Biochemist: How does this 92-residue minibinder sit on its target, a DUF3077 domain-containing protein from Rhizobium?

Target: MNQLRLRVAIASRWRISPANCGDVFAAPNQRCQSMTDNTTADTDNEQQRLADLAEIGDVDLSQFVPGTFGCHEAMHTASLMLDMTDDHLLQHPAILADPEFYRLAGNVHEALFALYQAIGEKHLAD

Starting design: DEREIKQIEFIINFIRKQKSPNEEQFLFLVNQVFFFVKRKARSKEKRKYYFEVLLENLEKLIREEKDEEKKKSMIILYELLLKLRDEMLSKN

Predicted complex (target, then binder):
Amino acid sequence: MNQLRLRVAIASRWRISPANCGDVFAAPNQRCQSMTDNTTADTDNEQQRLADLAEIGDVDLSQFVPGTFGCHEAMHTASLMLDMTDDHLLQHPAILADPEFYRLAGNVHEALFALYQAIGEKHLAD
Amino acid sequence: DEREIKQIEFIINFIRKQKSPNEEQFLFLVNQVFFFVKRKARSKEKRKYYFEVLLENLEKLIREEKDEEKKKSMIILYELLLKLRDEMLSKN
Repeated sequence: MNQLRLRVAIASRWRISPANCGDVFAAPNQRCQSMTDNTTADTDNEQQRLADLAEIGDVDLSQFVPGTFGCHEAMHTASLMLDMTDDHLLQHPAILADPEFYRLAGNVHEALFALYQAIGEKHLAD
Repeated sequence: DEREIKQIEFIINFIRKQKSPNEEQFLFLVNQVFFFVKRKARSKEKRKYYFEVLLENLEKLIREEKDEEKKKSMIILYELLLKLRDEMLSKN
């Protein structure tokens, strides 16, 4: 099956060995620790992000910047969620039967697609 | 239409920025096309139109590319997208 071959080729890409990704170190992204604090309606989301960051404790963030294996894991996770949303949510009879559920599931897919694109753009930049 | 154009512009601009495109970048772009077309180009007519526009823009980029190594890489991507097109147009 030609489509299966293309999907297998894509999936096999996600099995990048730790040696390939673990030895590649992008320049430290100093912006991982910086904040742009505004008094707009978006400050709640930034505050939650910083609280979540503090909760993970003493994680070495340099292992998760674009170009690292940690960032590759995030990109791969986003693609898996896109597959699940396409194949299981957007095709589910309960979702298809309800216009509000279908609209909300479509919004989930759109957000996941934007996330996947944003991660991949930075992670795979030359 | 507008969303299709923006998505195609993303792909073309991403390729244009690369000096030495690699296999991981090709898989990323093929995935981008797959997820977009599967969700947003639901009819066979829309899928056909999307791929025609995408491939035409990539052909132009290939013709204009002066770096022979990058040109060879873009031809590989073009062939991958042709295979993806054939798979996605053959589905009901």

Structural biologist: Every structure and binding outcome here comes from computation, not experiment. Binder helix 2 supplies most of the interface, laying Phe28, Gln32 and Phe35 along a helical target surface around Phe113, Tyr116 and Gln117. At one end, binder Gln25 and the preceding loop hold the target's C-terminal tail. At the other, binder Lys38 meets the target's acidic Asp86 and Asp87.

Biochemist: What does Q25R+F28T do?

Structural biologist: It ranks worse than the start. Binder Gln25 originally hydrogen-bonds to target Asp126 and the Leu124 backbone, while Phe28 lies against target Tyr116, Gln117, Gly120 and Leu124. The variant cannot be placed reliably. Threonine probably covers less of that surface, but either mutation could be responsible.

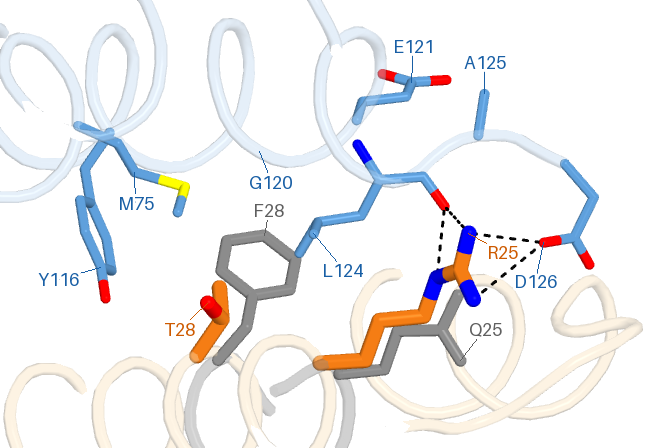
Q25R+F28T near target Tyr116, Leu124 and Asp126, with old side chains gray, new ones orange and target residues blue. Throughout, dashed lines are the polar contacts of just the one model drawn; only those that persist from model to model count as bonds in the text.

Biochemist: And E23N+E24L?

Structural biologist: Predicted binding is essentially unchanged. Neither residue at binder position 23 keeps a target contact. Binder Glu24 rests against target Leu124, whereas leucine only grazes it and His72 in a shifted pose. Neither acid seems essential here.

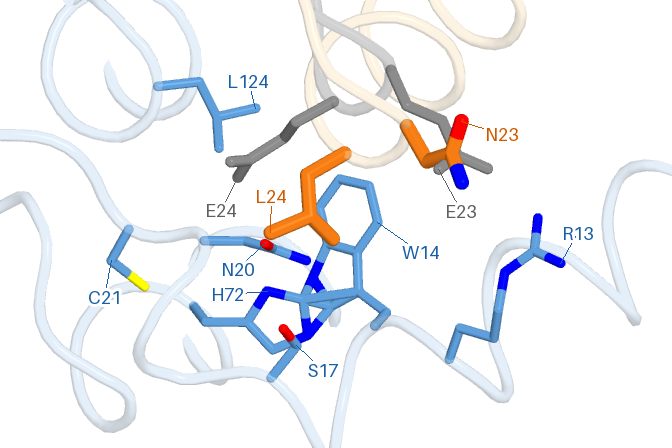
E23N+E24L near target Arg13, His72 and Leu124.

Biochemist: What about L27V+F36I?

Structural biologist: It ranks about the same. The shorter binder Val27 only brushes target Ile10, where leucine sits firmly, while Ile36 preserves phenylalanine's contact with target Phe113. An aromatic ring appears unnecessary at position 36.

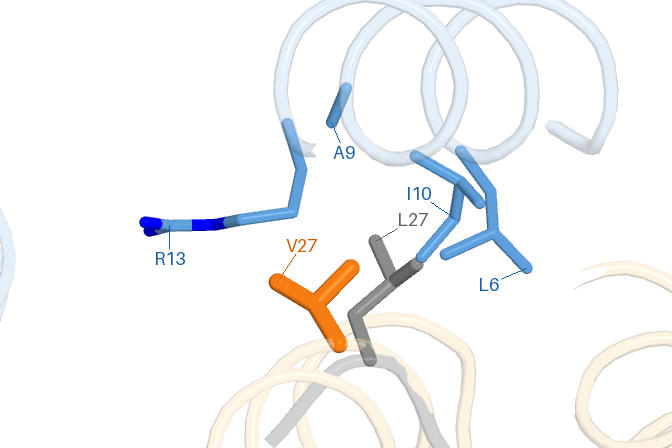
L27V beside target Ala9 and Ile10.

Biochemist: How does F35H fare?

Structural biologist: There is no clear predicted change. Binder His35 keeps phenylalanine's contacts with target Leu82, Asp83 and Phe113, loses Ser79 and Tyr116, and hydrogen-bonds to Asp83. The polar bond may offset the reduced packing.

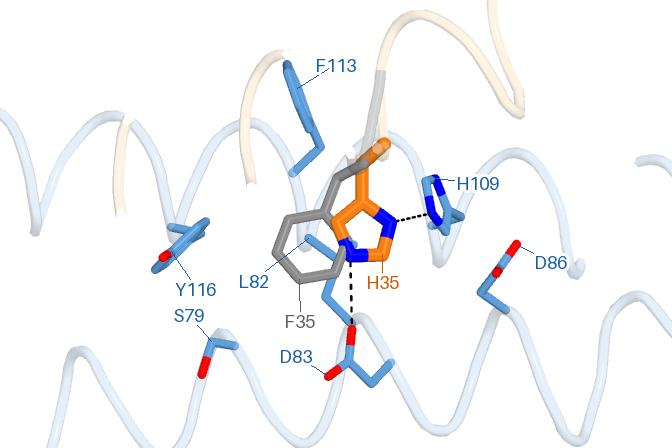
F35H among target Ser79, Leu82, Asp83 and Phe113.

Biochemist: What happens with K83Y+E87V, on helix 4?

Structural biologist: The ranking holds level. Binder Glu87 only skims target Met1, and neither Lys83 nor either replacement makes a lasting contact, so the added hydrophobic surface apparently finds no partner.

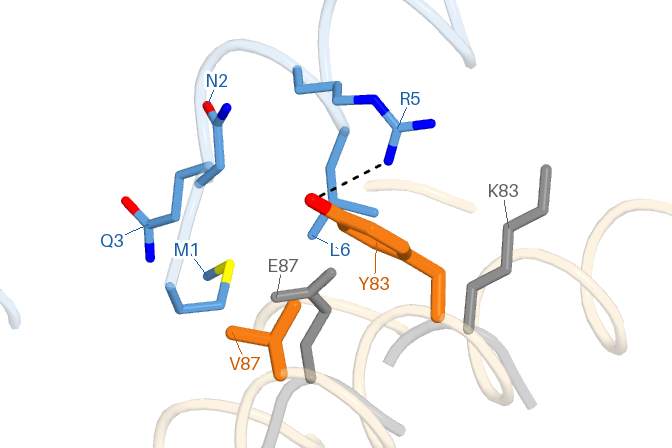
K83Y+E87V near target Met1, Asn2 and Arg5.

Biochemist: And Q32N+K46E?

Structural biologist: Neither a predicted gain nor a loss. The shorter binder Asn32 retains glutamine's hydrogen bond to target Gln117 and contact with Phe113, but no longer nestles against Tyr116 and Gln117. Binder position 46, on helix 3, stays out of the interface.

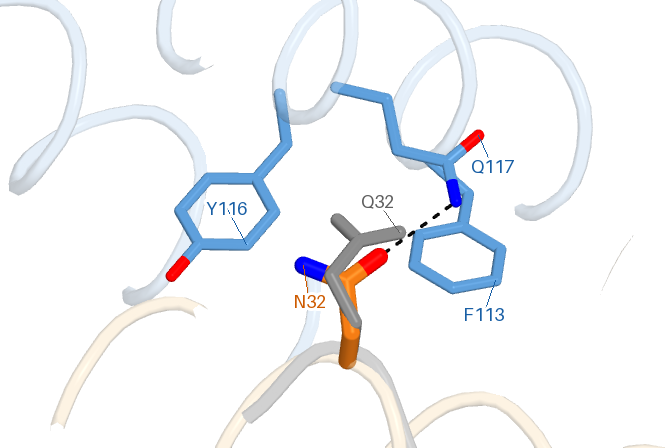
Q32N beside target Phe113, Tyr116 and Gln117.

Biochemist: What comes of Q18E+N31Y+E87A?

Structural biologist: A predicted loss, with no dependable bound arrangement. Originally, binder Gln18 touches target Asp126, Asn31 hydrogen-bonds to target Tyr116, and Glu87 is marginal. Glutamate might repel Asp126, or tyrosine might crowd the interface, but the mutations cannot be separated.

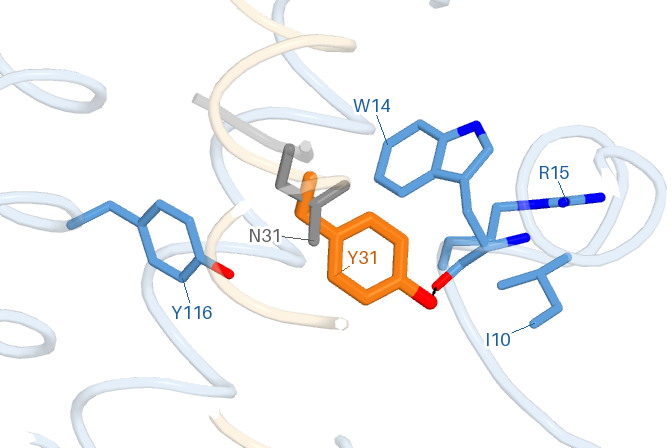
N31Y near target Ile10, Trp14 and Tyr116.

Biochemist: How about F10Y+V30S+Q32E?

Structural biologist: It ranks alongside the start. The pose shifts, binder Tyr10 keeps target Gln117 but loses Glu121, and Ser30 gives up valine's contact with target Ile10. Binder Glu32, similar in shape to glutamine, preserves its contacts, including the hydrogen bond to target Gln117.

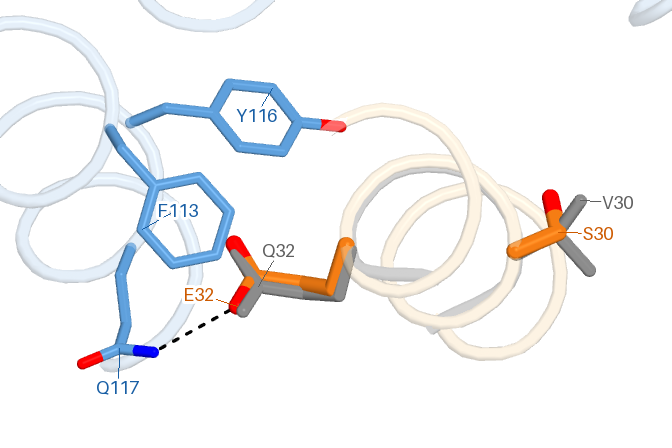
V30S+Q32E with target Phe113, Tyr116 and Gln117, the old binder overlaid on the new pose.

Biochemist: And N31V+K38N?

Structural biologist: Predicted binding stays about level. Binder Val31 touches target Gln3 and Tyr116 but cannot make asparagine's hydrogen bond to the tyrosine. Binder Asn38 trades lysine's salt bridge with target Asp87 for a hydrogen bond to Asp86, perhaps compensating. The start remains the best design so far.

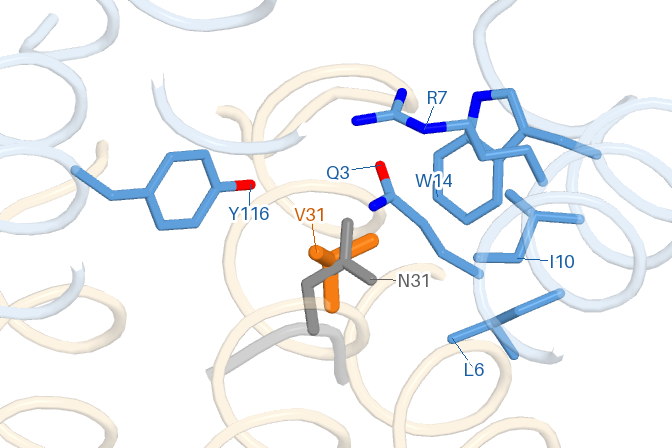
N31V near target Gln3, Trp14 and Tyr116.

Biochemist: What does R3Q+Q18R do?

Structural biologist: It ranks better, and both mutations carry forward. Binder Arg18 keeps glutamine's contact with target Asp126 and adds hydrogen bonds to the Glu121 and Leu124 backbones. A long, positive side chain suits the exposed carbonyls at a helix's end. Binder position 3 only grazes target Glu110 either way, so Arg18 is the likelier contributor, though it is not isolated.

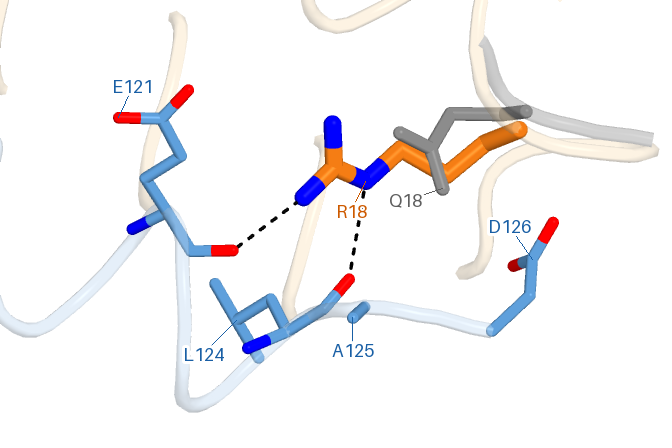
Q18R beside target Glu121, Leu124 and Asp126.

Biochemist: On that design, what about F10S?

Structural biologist: It ranks about the same, so Phe10 stays. Serine loses the ring's contacts with target Gln117 and Glu121, the pose shifts, and binder Arg18 loses its bonds to the target backbone. New contacts may compensate: binder Gln25 bonds to target Asp126, and Phe28 reaches target Met75.

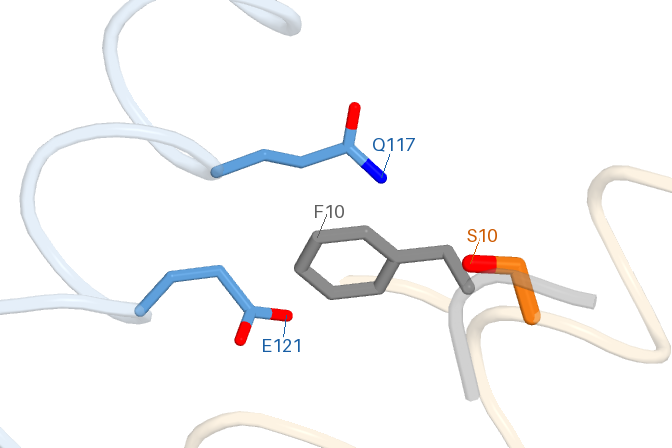
F10S opposite target Gln117 and Glu121.

Biochemist: And F36S?

Structural biologist: Predicted binding is improved, making this the best design so far. Binder Ser36 hardly reaches target Phe113, which phenylalanine lies against. In the shifted pose, binder Lys38 and Arg42 gain salt bridges to target Asp83 and Asp86, respectively, although binder Asn31 loses its bond to target Tyr116. Removing bulk plausibly lets the helix settle toward the acidic patch.

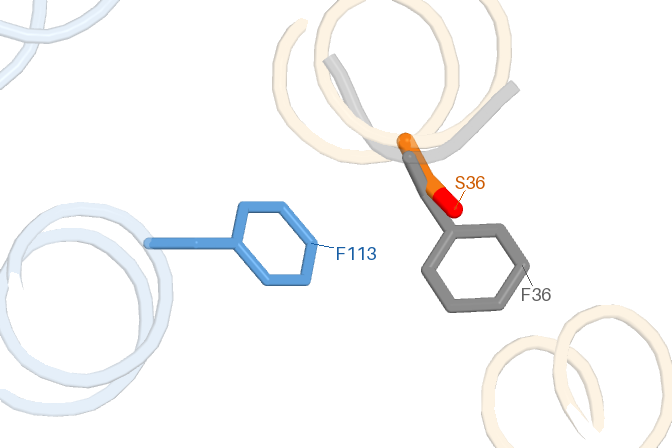
F36S beside target Phe113.

Biochemist: How does F34R+K83E+E87I fare?

Structural biologist: It is a predicted gain, and all three are kept. Binder position 34 exchanges a contact with target Gln3 for a salt bridge to Asp83. Replacing binder Lys83 removes a positive charge near target Arg13, leaving glutamate brushing Ala9. Binder Ile87 touches target Asn2, giving up glutamate's salt bridge to Arg5. The pose shifts, restoring binder Asn31's bond to target Tyr116. Better charge matching may explain the gain, but no mutation earns the credit alone.

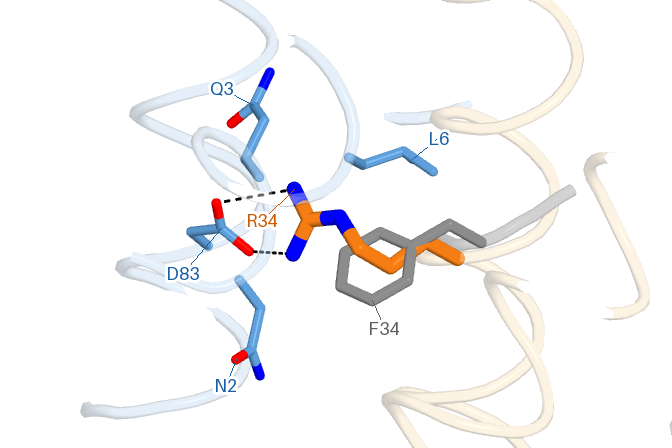
F34R near target Gln3 and Asp83.

Biochemist: What about F35H+K91Q?

Structural biologist: This variant ranks better and becomes the best design so far. Binder His35 retains phenylalanine's packing with target Ser79, Leu82, Phe113 and Tyr116 and adds a hydrogen bond to Ser79. Binder Asn31 also bonds to that serine, and Gln25 to target Asp126. Binder position 91 has no stable contact either way, which points toward histidine without proving it. F35H alone is neutral in the starting design, so its value may depend on the altered pose.

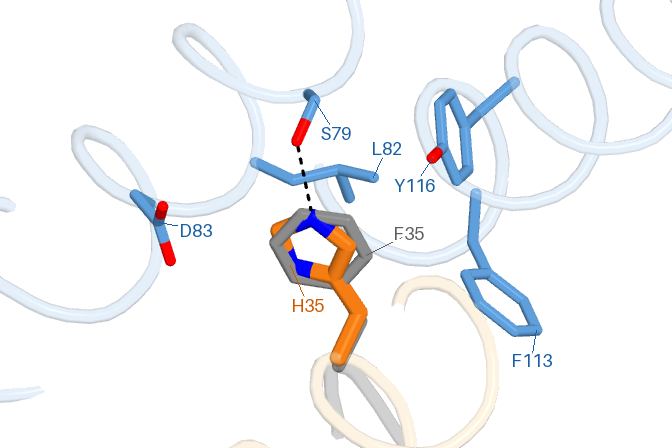
F35H among target Ser79, Leu82, Phe113 and Tyr116.

Biochemist: And Q25K+R42K?

Structural biologist: Predicted binding is sharply reduced, and the binder adopts a different pose. Its Lys25 merely skims target Leu124, without glutamine's hydrogen bonds to the tail. Its Lys42 loses arginine's salt bridge to target Asp86 and contact with Gln91, only grazing His109 and Phe113. Both ends of helix 2 seem to lose anchors, so neither mutation can be blamed alone.

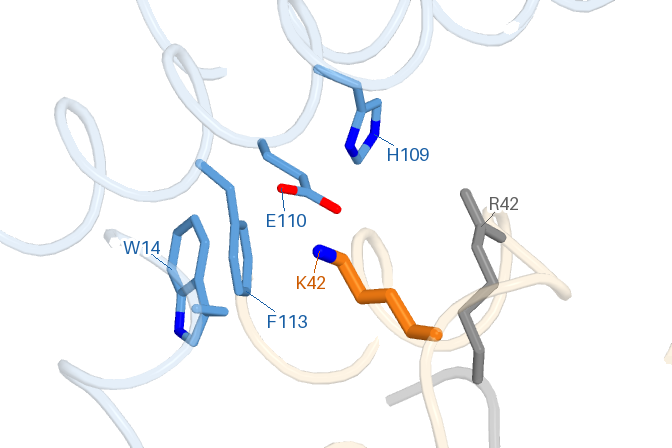
R42K near target His109 and Phe113, the old binder overlaid on the new pose.

Biochemist: What happens with Q25R+K38H+E83M?

Structural biologist: It ranks far worse than the best design so far. Binder Arg25 keeps the bond to target Leu124's backbone but loses Asp126. Binder His38, shorter than lysine and mostly neutral, loses the salt bridges to target Asp83 and Asp87, and Met83 loses glutamate's contact with target Arg7. As the pose shifts, binder Phe10 and Phe14 leave target Glu121. Lost charge pairing probably contributes, though the effects are entangled.

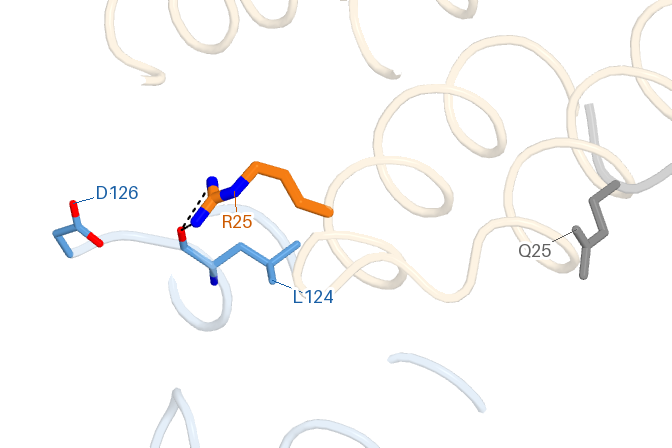
Q25R beside target Leu124 and Asp126, the old binder overlaid on the new pose.

Biochemist: Which design is best overall?

Structural biologist: The one carrying R3Q+Q18R+F34R+F35H+F36S+K83E+E87I+K91Q. It ranks far better than the start, and its interface is confidently predicted.

Final design: DEQEIKQIEFIINFIRKRKSPNEEQFLFLVNQVRHSVKRKARSKEKRKYYFEVLLENLEKLIREEKDEEKKKSMIILYELLLELRDIMLSQN

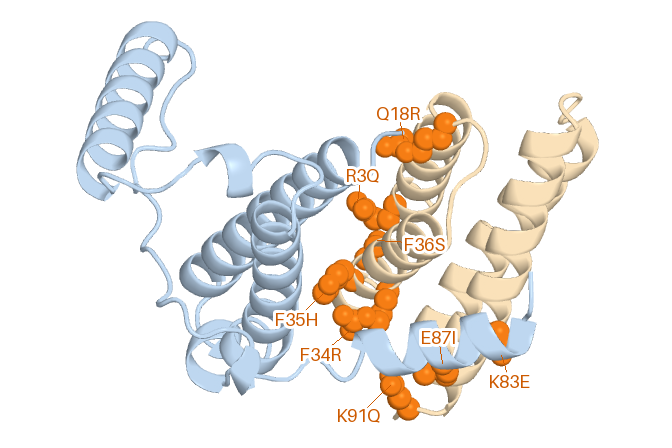
The final complex, with the target pale blue, the binder pale orange and side chains that differ from the start as orange spheres.

Biochemist: So what does this target want from a binder?

Structural biologist: The predictions favor a helix with a packed center and polar anchors at both ends. Centrally, aromatic binder Phe28 covers the target surface from Tyr116 to Leu124. Binder Asn31, Gln32 and His35 supply hydrogen bonds around target Ser79, Tyr116 and Gln117, though positions 31 and 32 tolerate some substitution. Alongside, hydrophobic binder Leu84 and Ile87 cover target Trp14.

The target's Asp83, Asp86 and Asp87 favor long, positive side chains at binder positions 34, 38 and 42, apparently helped by a small residue at 36. The target's tail favors hydrogen-bond donors, here binder Arg18 and Gln25.

The predictions argue against disturbing those anchors at both ends together. Every variant replacing binder Gln25 with a positive residue ranks worse, although each carries other mutations. With the same caveat, they discourage a small residue at binder position 28, an acid at 18, a bulky ring at 31, and a positive charge at 83 near target Arg13.